Researcher: The target is bacterial adenylate kinase: MRIILMGPPGCGKGTQGKMLEKKYGIPQLSTGDMLRQAVRDATPVGVRAKEKLDRGELVSDEILISIMRDRLGSEDCSRGCILDGYPRTIGQAESLDELFEEKGISLLAAINMDLPDDDVVARISGRRQCKSCGMGYHVEFKKPAKDGVCDQCGGELYQRSDDNEKTIRDRLLVYNEKTAPLLGYYEKRGLLFSIPGTGSIDEIFNNICSLIDKRMAVSGS

The starting minibinder is: MSARFKEFMKIARKFAKKNGSTEKMEKFLERYRERFADTEDEEELDQISVGMELEMEELEKEANQ

Predicted structure:
Amino acid sequence: MRIILMGPPGCGKGTQGKMLEKKYGIPQLSTGDMLRQAVRDATPVGVRAKEKLDRGELVSDEILISIMRDRLGSEDCSRGCILDGYPRTIGQAESLDELFEEKGISLLAAINMDLPDDDVVARISGRRQCKSCGMGYHVEFKKPAKDGVCDQCGGELYQRSDDNEKTIRDRLLVYNEKTAPLLGYYEKRGLLFSIPGTGSIDEIFNNICSLIDKRMAVSGS
Amino acid sequence: MSARFKEFMKIARKFAKKNGSTEKMEKFLERYRERFADTEDEEELDQISVGMELEMEELEKEANQ
């Protein structure tokens, strides 16, 4: 079972990935975690990645696919994985397809969490966090008992400096420009499945699981 | 102004105050302030965060020697 999770910032993709990891017993693979591990292990590709990162440069697609190749060879990936944050471009998607063909494995689905921009803005801009204990709240979806006060420790709630609408919309513009071609790529291959990114965490999770279970039943894999 | 950069800045300054390594730490923070300010691309922000985290780990190891 190999899937790609896609969705705008703030859609809860990381939360859904962890829940799927627990349910299906397969690892969630984030590019950040894989980069950190390669650098810490001082692999040849990790050394090259460190040089790029130190210069403030992006890690190249060649380095990313090499790290992915090594990671997919691990025993914990033998039953599948959840890809988070890769691919993000057509070139990366093509490289992933070549790698999957090389390893004799296939993608089950690319799952798009479809959340309109205004809902992304509302979700992120309404986030609040306790200064003292870090407990998370939302002005609409997860209210504290007392405005501005943490239920757990009584600390002050605050909004993160980059959870403002302008910053969120700037990030959405970049995301939407990069994601539109990638959605088309998987749609043409019959692998794109969109689910509503609205609703509760559990509703979204159940919709993703229903999709996965249906896809697995058809493929027999 | 990134929340990720502000969090790292708080940790780095607390460490520099404890260990008296102010000049090296402030140069480090200025490099990353610029990098975080130059993009709103989530992939780029993620990679900058990885780089900052790993360099912070190196600075901590040096101070403990």

Modeller: All structures and binding effects discussed here are predicted, not measured.

Researcher: What happens with E to M at binder position 40 and G to L at 51?

Modeller: The pair is predicted to be neutral, so the starting design remains the current lead. Binder L51 gains packing against target L53, but M40 loses the salt bridge to target R171, and the pose shifts. Gains and losses may cancel.

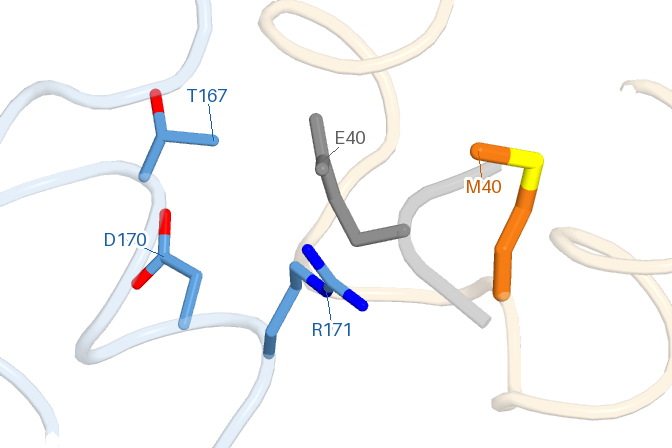
E to M at position 40 near target D170 and R171, with the old side chain gray, the new orange and target residues blue. These views use one predicted model apiece and draw its polar contacts as dashes; the description keeps to bonds found in a majority of the models.

Researcher: And R to A at position 35, E to S at 40, E to Q at 42 and E to D at 43?

Modeller: This design is predicted to be strongly deleterious. Binder A35 loses hydrogen bonds to the backbone of target L53 and D54. Neutralizing positions 40 and 42 removes both salt bridges to target R171, which probably needs an acidic partner.

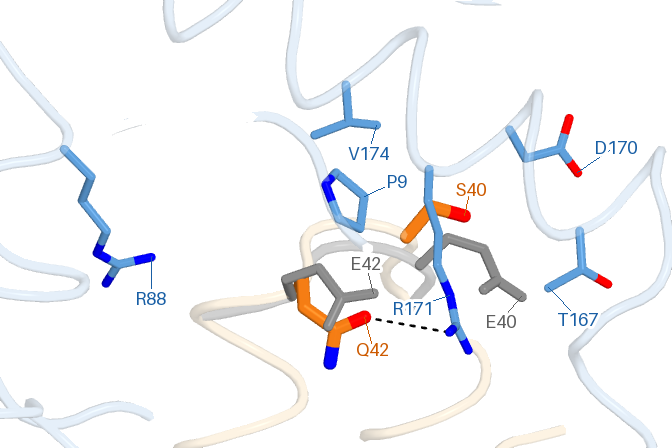
E to S at position 40 and E to Q at 42, near target P9 and R171.

Researcher: What about L to F at position 45, D to Y at 46, E to K at 57 and E to I at 58?

Modeller: A strongly deleterious effect is predicted, with no reliable pose. The replaced acids pair with target R88, R40 and K50 in the current lead, so lost charge complementarity is a plausible cause.

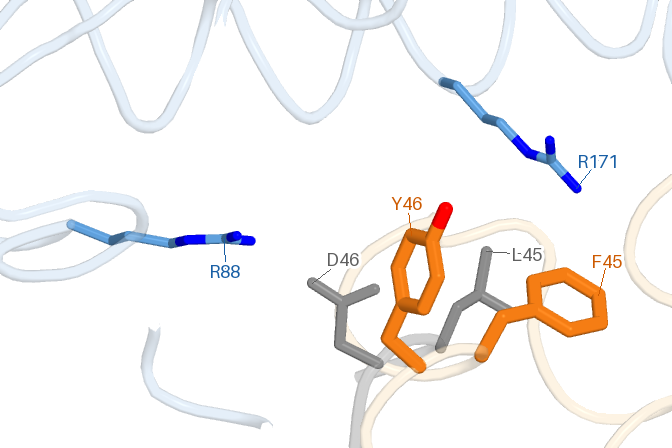
D to Y at position 46 and L to F at 45, overlaid on the earlier pose near target R88 and R171.

Researcher: S to N at position 2 with A to V at 3?

Modeller: That is predicted to be deleterious. Binder A3 rests against target R160 and makes a backbone hydrogen bond to target D162. Valine keeps neither contact, perhaps because its branched side chain fits poorly.

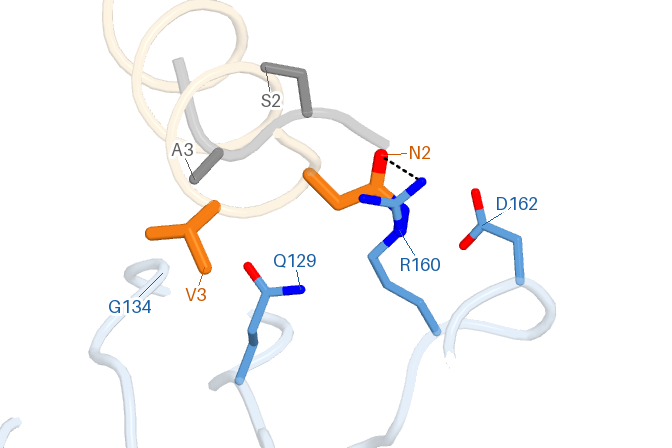
A to V at position 3 and S to N at 2 near target R160 and D162, with the old binder superimposed.

Researcher: Take E to W at position 42, Q to Y at 47, V to Y at 50 and E to V at 57.

Modeller: They are predicted to be strongly deleterious, leaving the binder's placement uncertain. The acids pairing with target R171 and R40 are gone, and the tyrosines may crowd the surface around target L35 and R36.

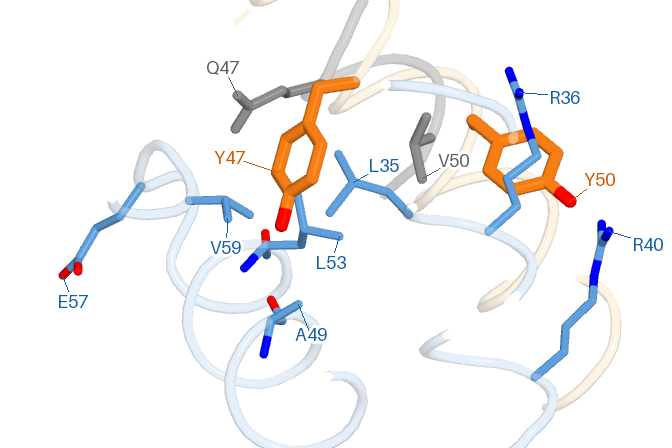
V to Y at position 50 and Q to Y at 47, overlaid on the earlier pose near target L35, R36 and V59.

Researcher: How about S to N at position 2 with E to Q at 43?

Modeller: The prediction is deleterious. Binder Q43 gains hydrogen bonds to target G85 and Q92, but the pose shifts, and binder M1 and R35 lose theirs, possibly outweighing the gain.

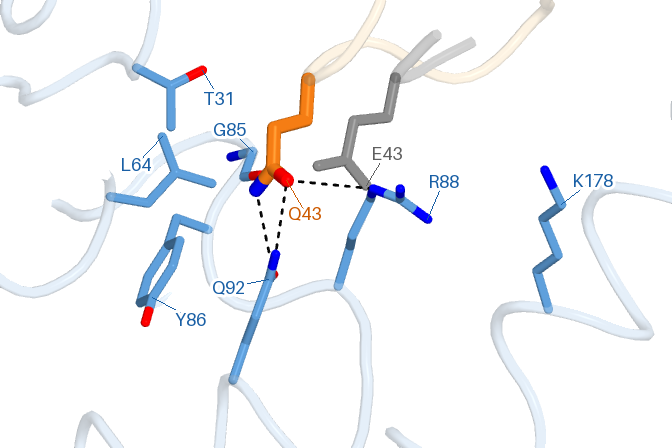
E to Q at position 43, near target G85, R88 and Q92.

Researcher: V to E at position 50 and E to L at 57?

Modeller: These are predicted to be strongly deleterious, and no dependable pose emerges. A charge replaces the valine lying against target G32 and R36, and may be costly to bury. Leucine cannot reproduce the salt bridge to target R40.

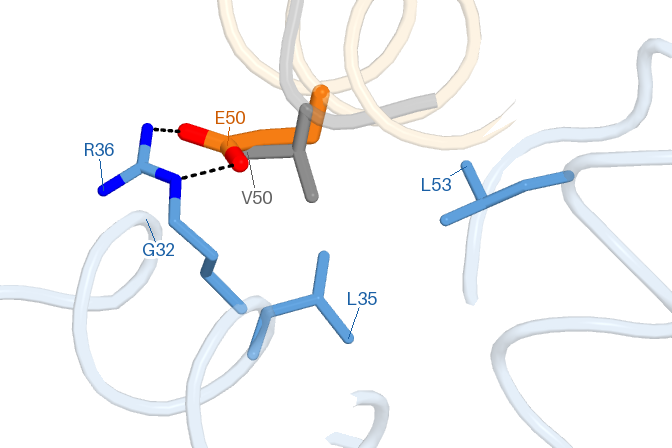
V to E at position 50, near target G32, L35 and R36.

Researcher: Consider M to T at position 1, A to Y at 3, E to I at 42 and L to Y at 45.

Modeller: This set is predicted to be strongly deleterious, again without a trustworthy pose. Isoleucine removes a charged partner of target R171, and tyrosine may be too large for alanine's place beside target R160.

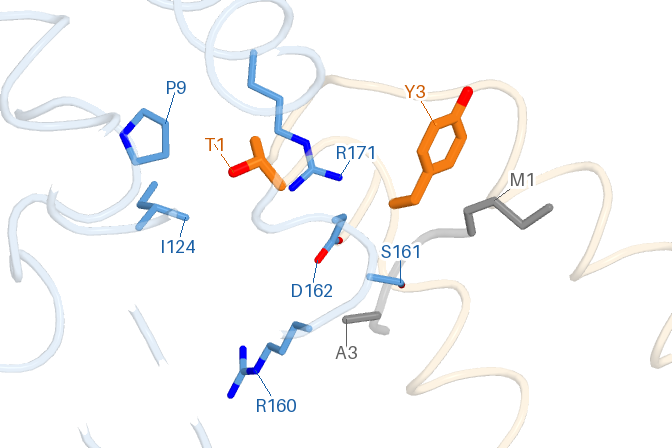
A to Y at position 3 and M to T at 1, overlaid on the earlier pose near target R160, S161 and D162.

Researcher: What do E to Y at position 40 and D to N at 41 do?

Modeller: They are predicted to be deleterious. The binder loop loses its salt bridges to target R171 and K178, and the pose changes, with Y40 now against target L58. The acids may help position this loop.

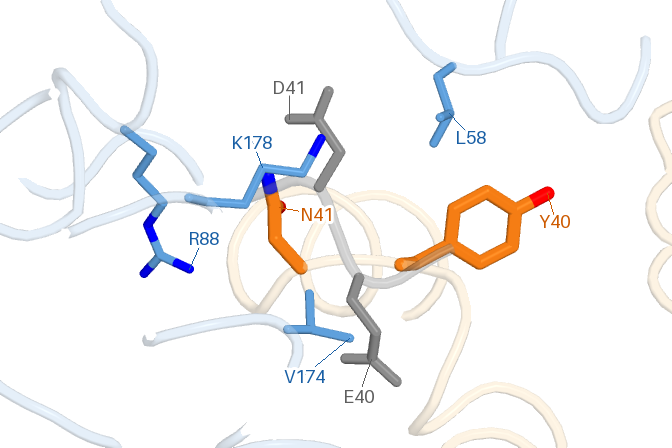
E to Y at position 40 and D to N at 41 near target L58 and K178, with the old binder superimposed.

Researcher: And A to P at position 3, K to E at 6, E to D at 42 and E to L at 60?

Modeller: Together they are predicted to be deleterious. Binder P3 still touches target R160, and binder D42 still pairs with target R171, although binder E40 loses its bridge there. Contacts at 6 and 60 are unchanged, and the cause is unclear.

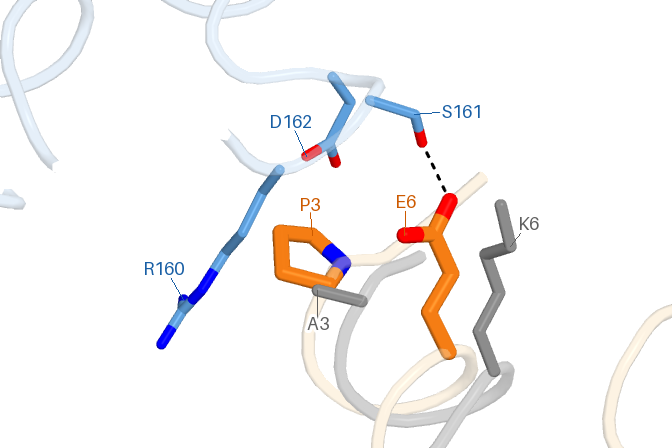
A to P at position 3 and K to E at 6, near target R160, S161 and D162.

Researcher: R to T at position 35 with E to D at 58?

Modeller: This design is predicted to be beneficial and becomes the current lead. Binder T35 gives up the hydrogen bonds to target L53 and D54. Binder D58 keeps the bridge to target K50 but nears the like-charged target D54, while binder A3 and R4 settle against target D162. These contacts do not clearly explain the gain.

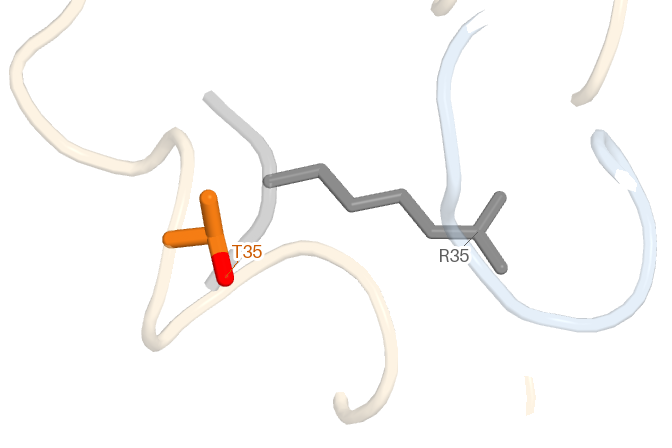
R to T at position 35, with the old binder superimposed and no target residue close enough to draw.

Researcher: From there, E to Q at position 7 and Q to M at 47?

Modeller: A deleterious effect is predicted. Binder Q7 loses the salt bridge to target R160 and the hydrogen bond to target S161. Methionine preserves packing against target L58 and V59 but lacks glutamine's hydrogen bond to the V59 backbone.

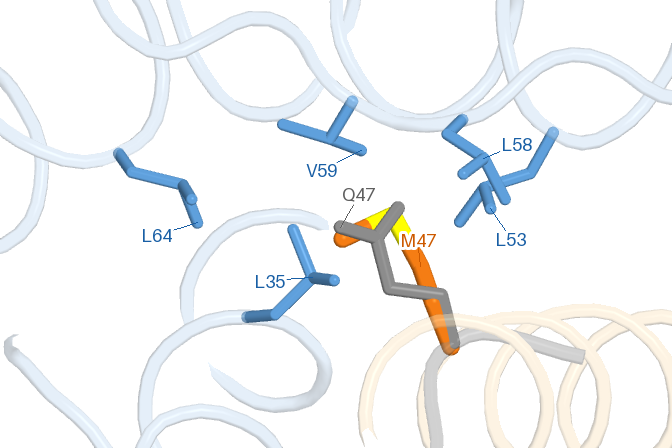
Q to M at position 47, near target L58 and V59.

Researcher: F to Y at position 28 and E to R at 44?

Modeller: The pair is predicted to be strongly deleterious. Local contacts hardly explain it: position 28 still only grazes the target, and 44 still meets target L58. Elsewhere, binder R4 loses its bridge to target D162.

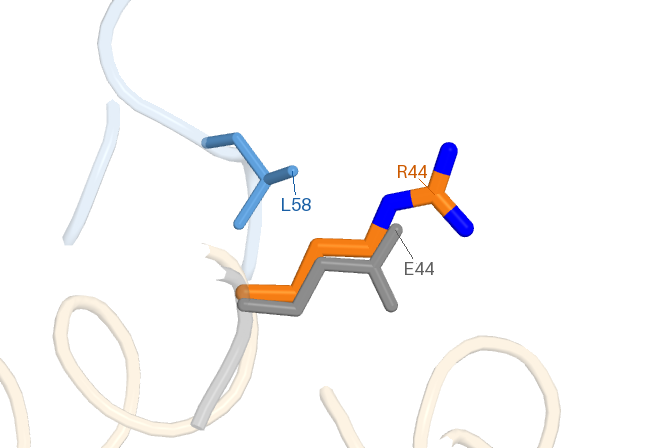
E to R at position 44, beside target L58.

Researcher: What about E to R at position 7, T to R at 35, E to D at 42 and E to K at 55?

Modeller: These mutations are predicted to be beneficial, and all enter the current lead. Binder R7 pairs with target D162, though it sits near the like-charged target R160. Binder R35 hydrogen-bonds to the backbone of target R55 and G56, and binder D42 retains the bridge to target R171. Lysine at 55 removes a negative charge beside target D54. Better charge matching may help, but no mutation is isolated.

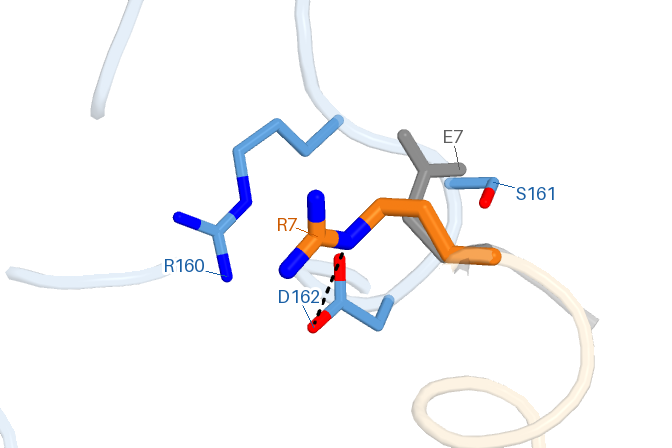
E to R at position 7, near target R160, S161 and D162.

Researcher: Y to F at position 32 and D to E at 46?

Modeller: This is predicted to be strongly deleterious. Without its hydroxyl, binder residue 32 loses the hydrogen bond to the target L53 backbone. The longer acid at 46 switches from target R88 to R36, suggesting that reach matters as well as charge.

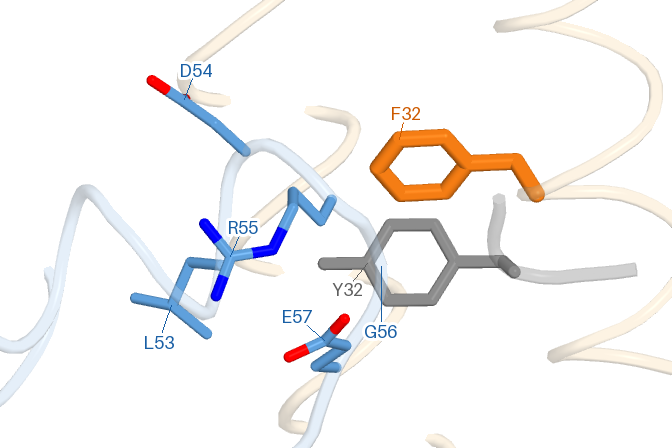
Y to F at position 32, near target L53, D54 and G56.

Researcher: Take R to P at position 7, D to E at 42, D to S at 46 and D to E at 58.

Modeller: The predicted effect is strongly deleterious. Both lengthened acids keep their salt bridges, but binder P7 and S46 lose those to target D162 and R88, respectively. Proline may also disturb the first helix.

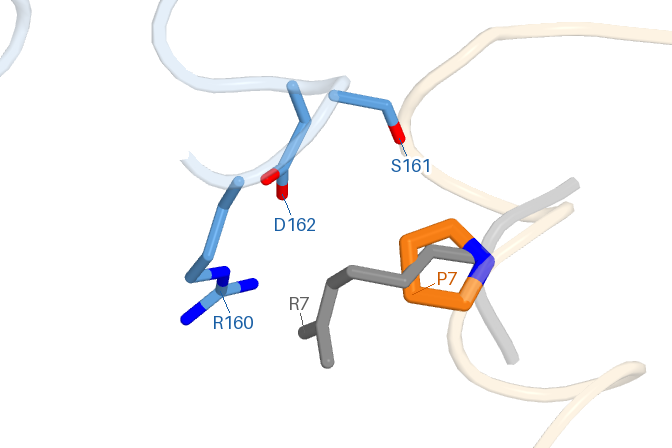
R to P at position 7, near target R160, S161 and D162.

Researcher: And Y to F at position 32, R to D at 35, E to H at 40 and D to R at 42?

Modeller: That combination is predicted to be strongly deleterious. Positions 32 and 35 lose their hydrogen bonds to the target backbone, 40 leaves target D170, and 42 loses target R171. In the shifted pose, new bridges from binder D35 and R42 to target R160 and D84 apparently fail to compensate.

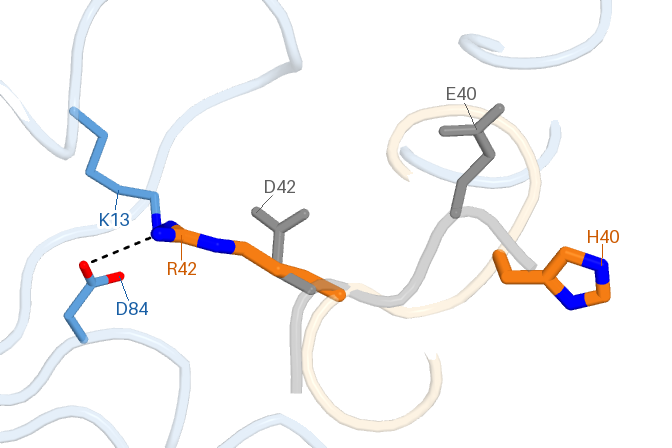
E to H at position 40 and D to R at 42 near target K13 and D84, with the old binder superimposed.

Researcher: D to Q at position 41, V to Y at 50, E to Q at 53 and L to E at 54?

Modeller: They are predicted to be strongly deleterious, with no reliable placement. The amides remove charges that pair with target K178, R36 and R40. Added bulk at 50 and charge at 54 probably disrupt packing against target L35 and V39.

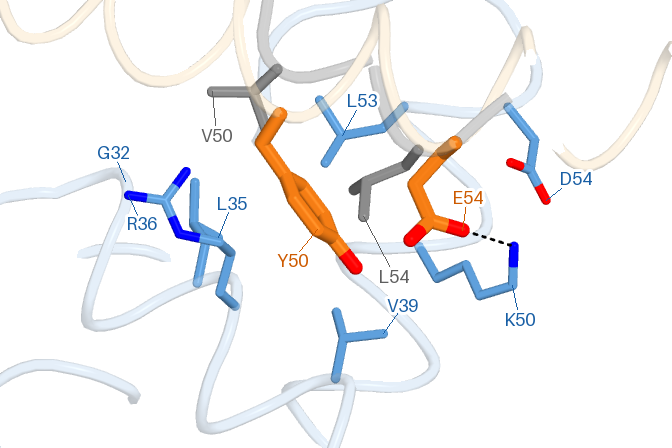
V to Y at position 50 and L to E at 54, near target L35, R36 and V39.

Researcher: Which design is best overall?

Modeller: The current lead, predicted to be far better than the start, with a confidently modelled interface. It carries E to R at position 7, E to D at 42, E to K at 55 and E to D at 58, with arginine restored at 35.

Its sequence is: MSARFKRFMKIARKFAKKNGSTEKMEKFLERYRERFADTEDDEELDQISVGMELKMEDLEKEANQ

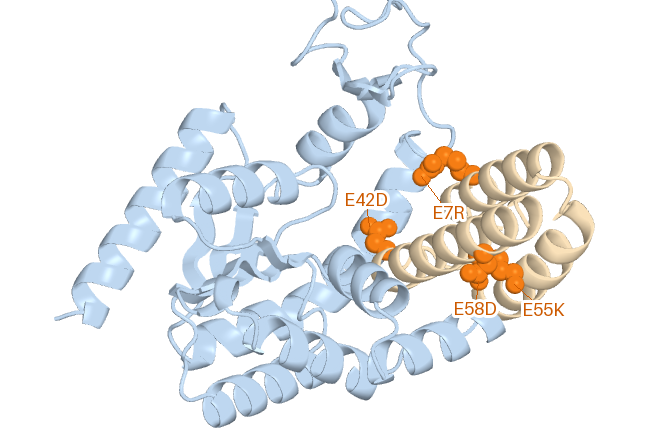
The final complex, with the target pale blue, the binder pale orange and side chains that differ from the start as orange spheres.

Researcher: What does this target want from a binder?

Modeller: The predictions favor an acidic third helix and preceding loop: binder D41, D42 and D46 facing target K178, R171 and R88, and binder E53, E57 and D58 covering target R36, R40 and K50. Among these acids, aliphatic V50 and L54 lie against target L35 and V39. Binder Y32, R35 and Q47 supply hydrogen bonds to the target backbone, although a design without R35 can also fare well. On the first helix, a small residue at 3 and arginine at 7 suit the region around target D162.

The predictions disfavor removing those acids, replacing aspartate at 46 even with glutamate, putting bulk or charge at 50, and dropping the hydroxyl at 32. Every design combines mutations, so each single-position preference remains an inference.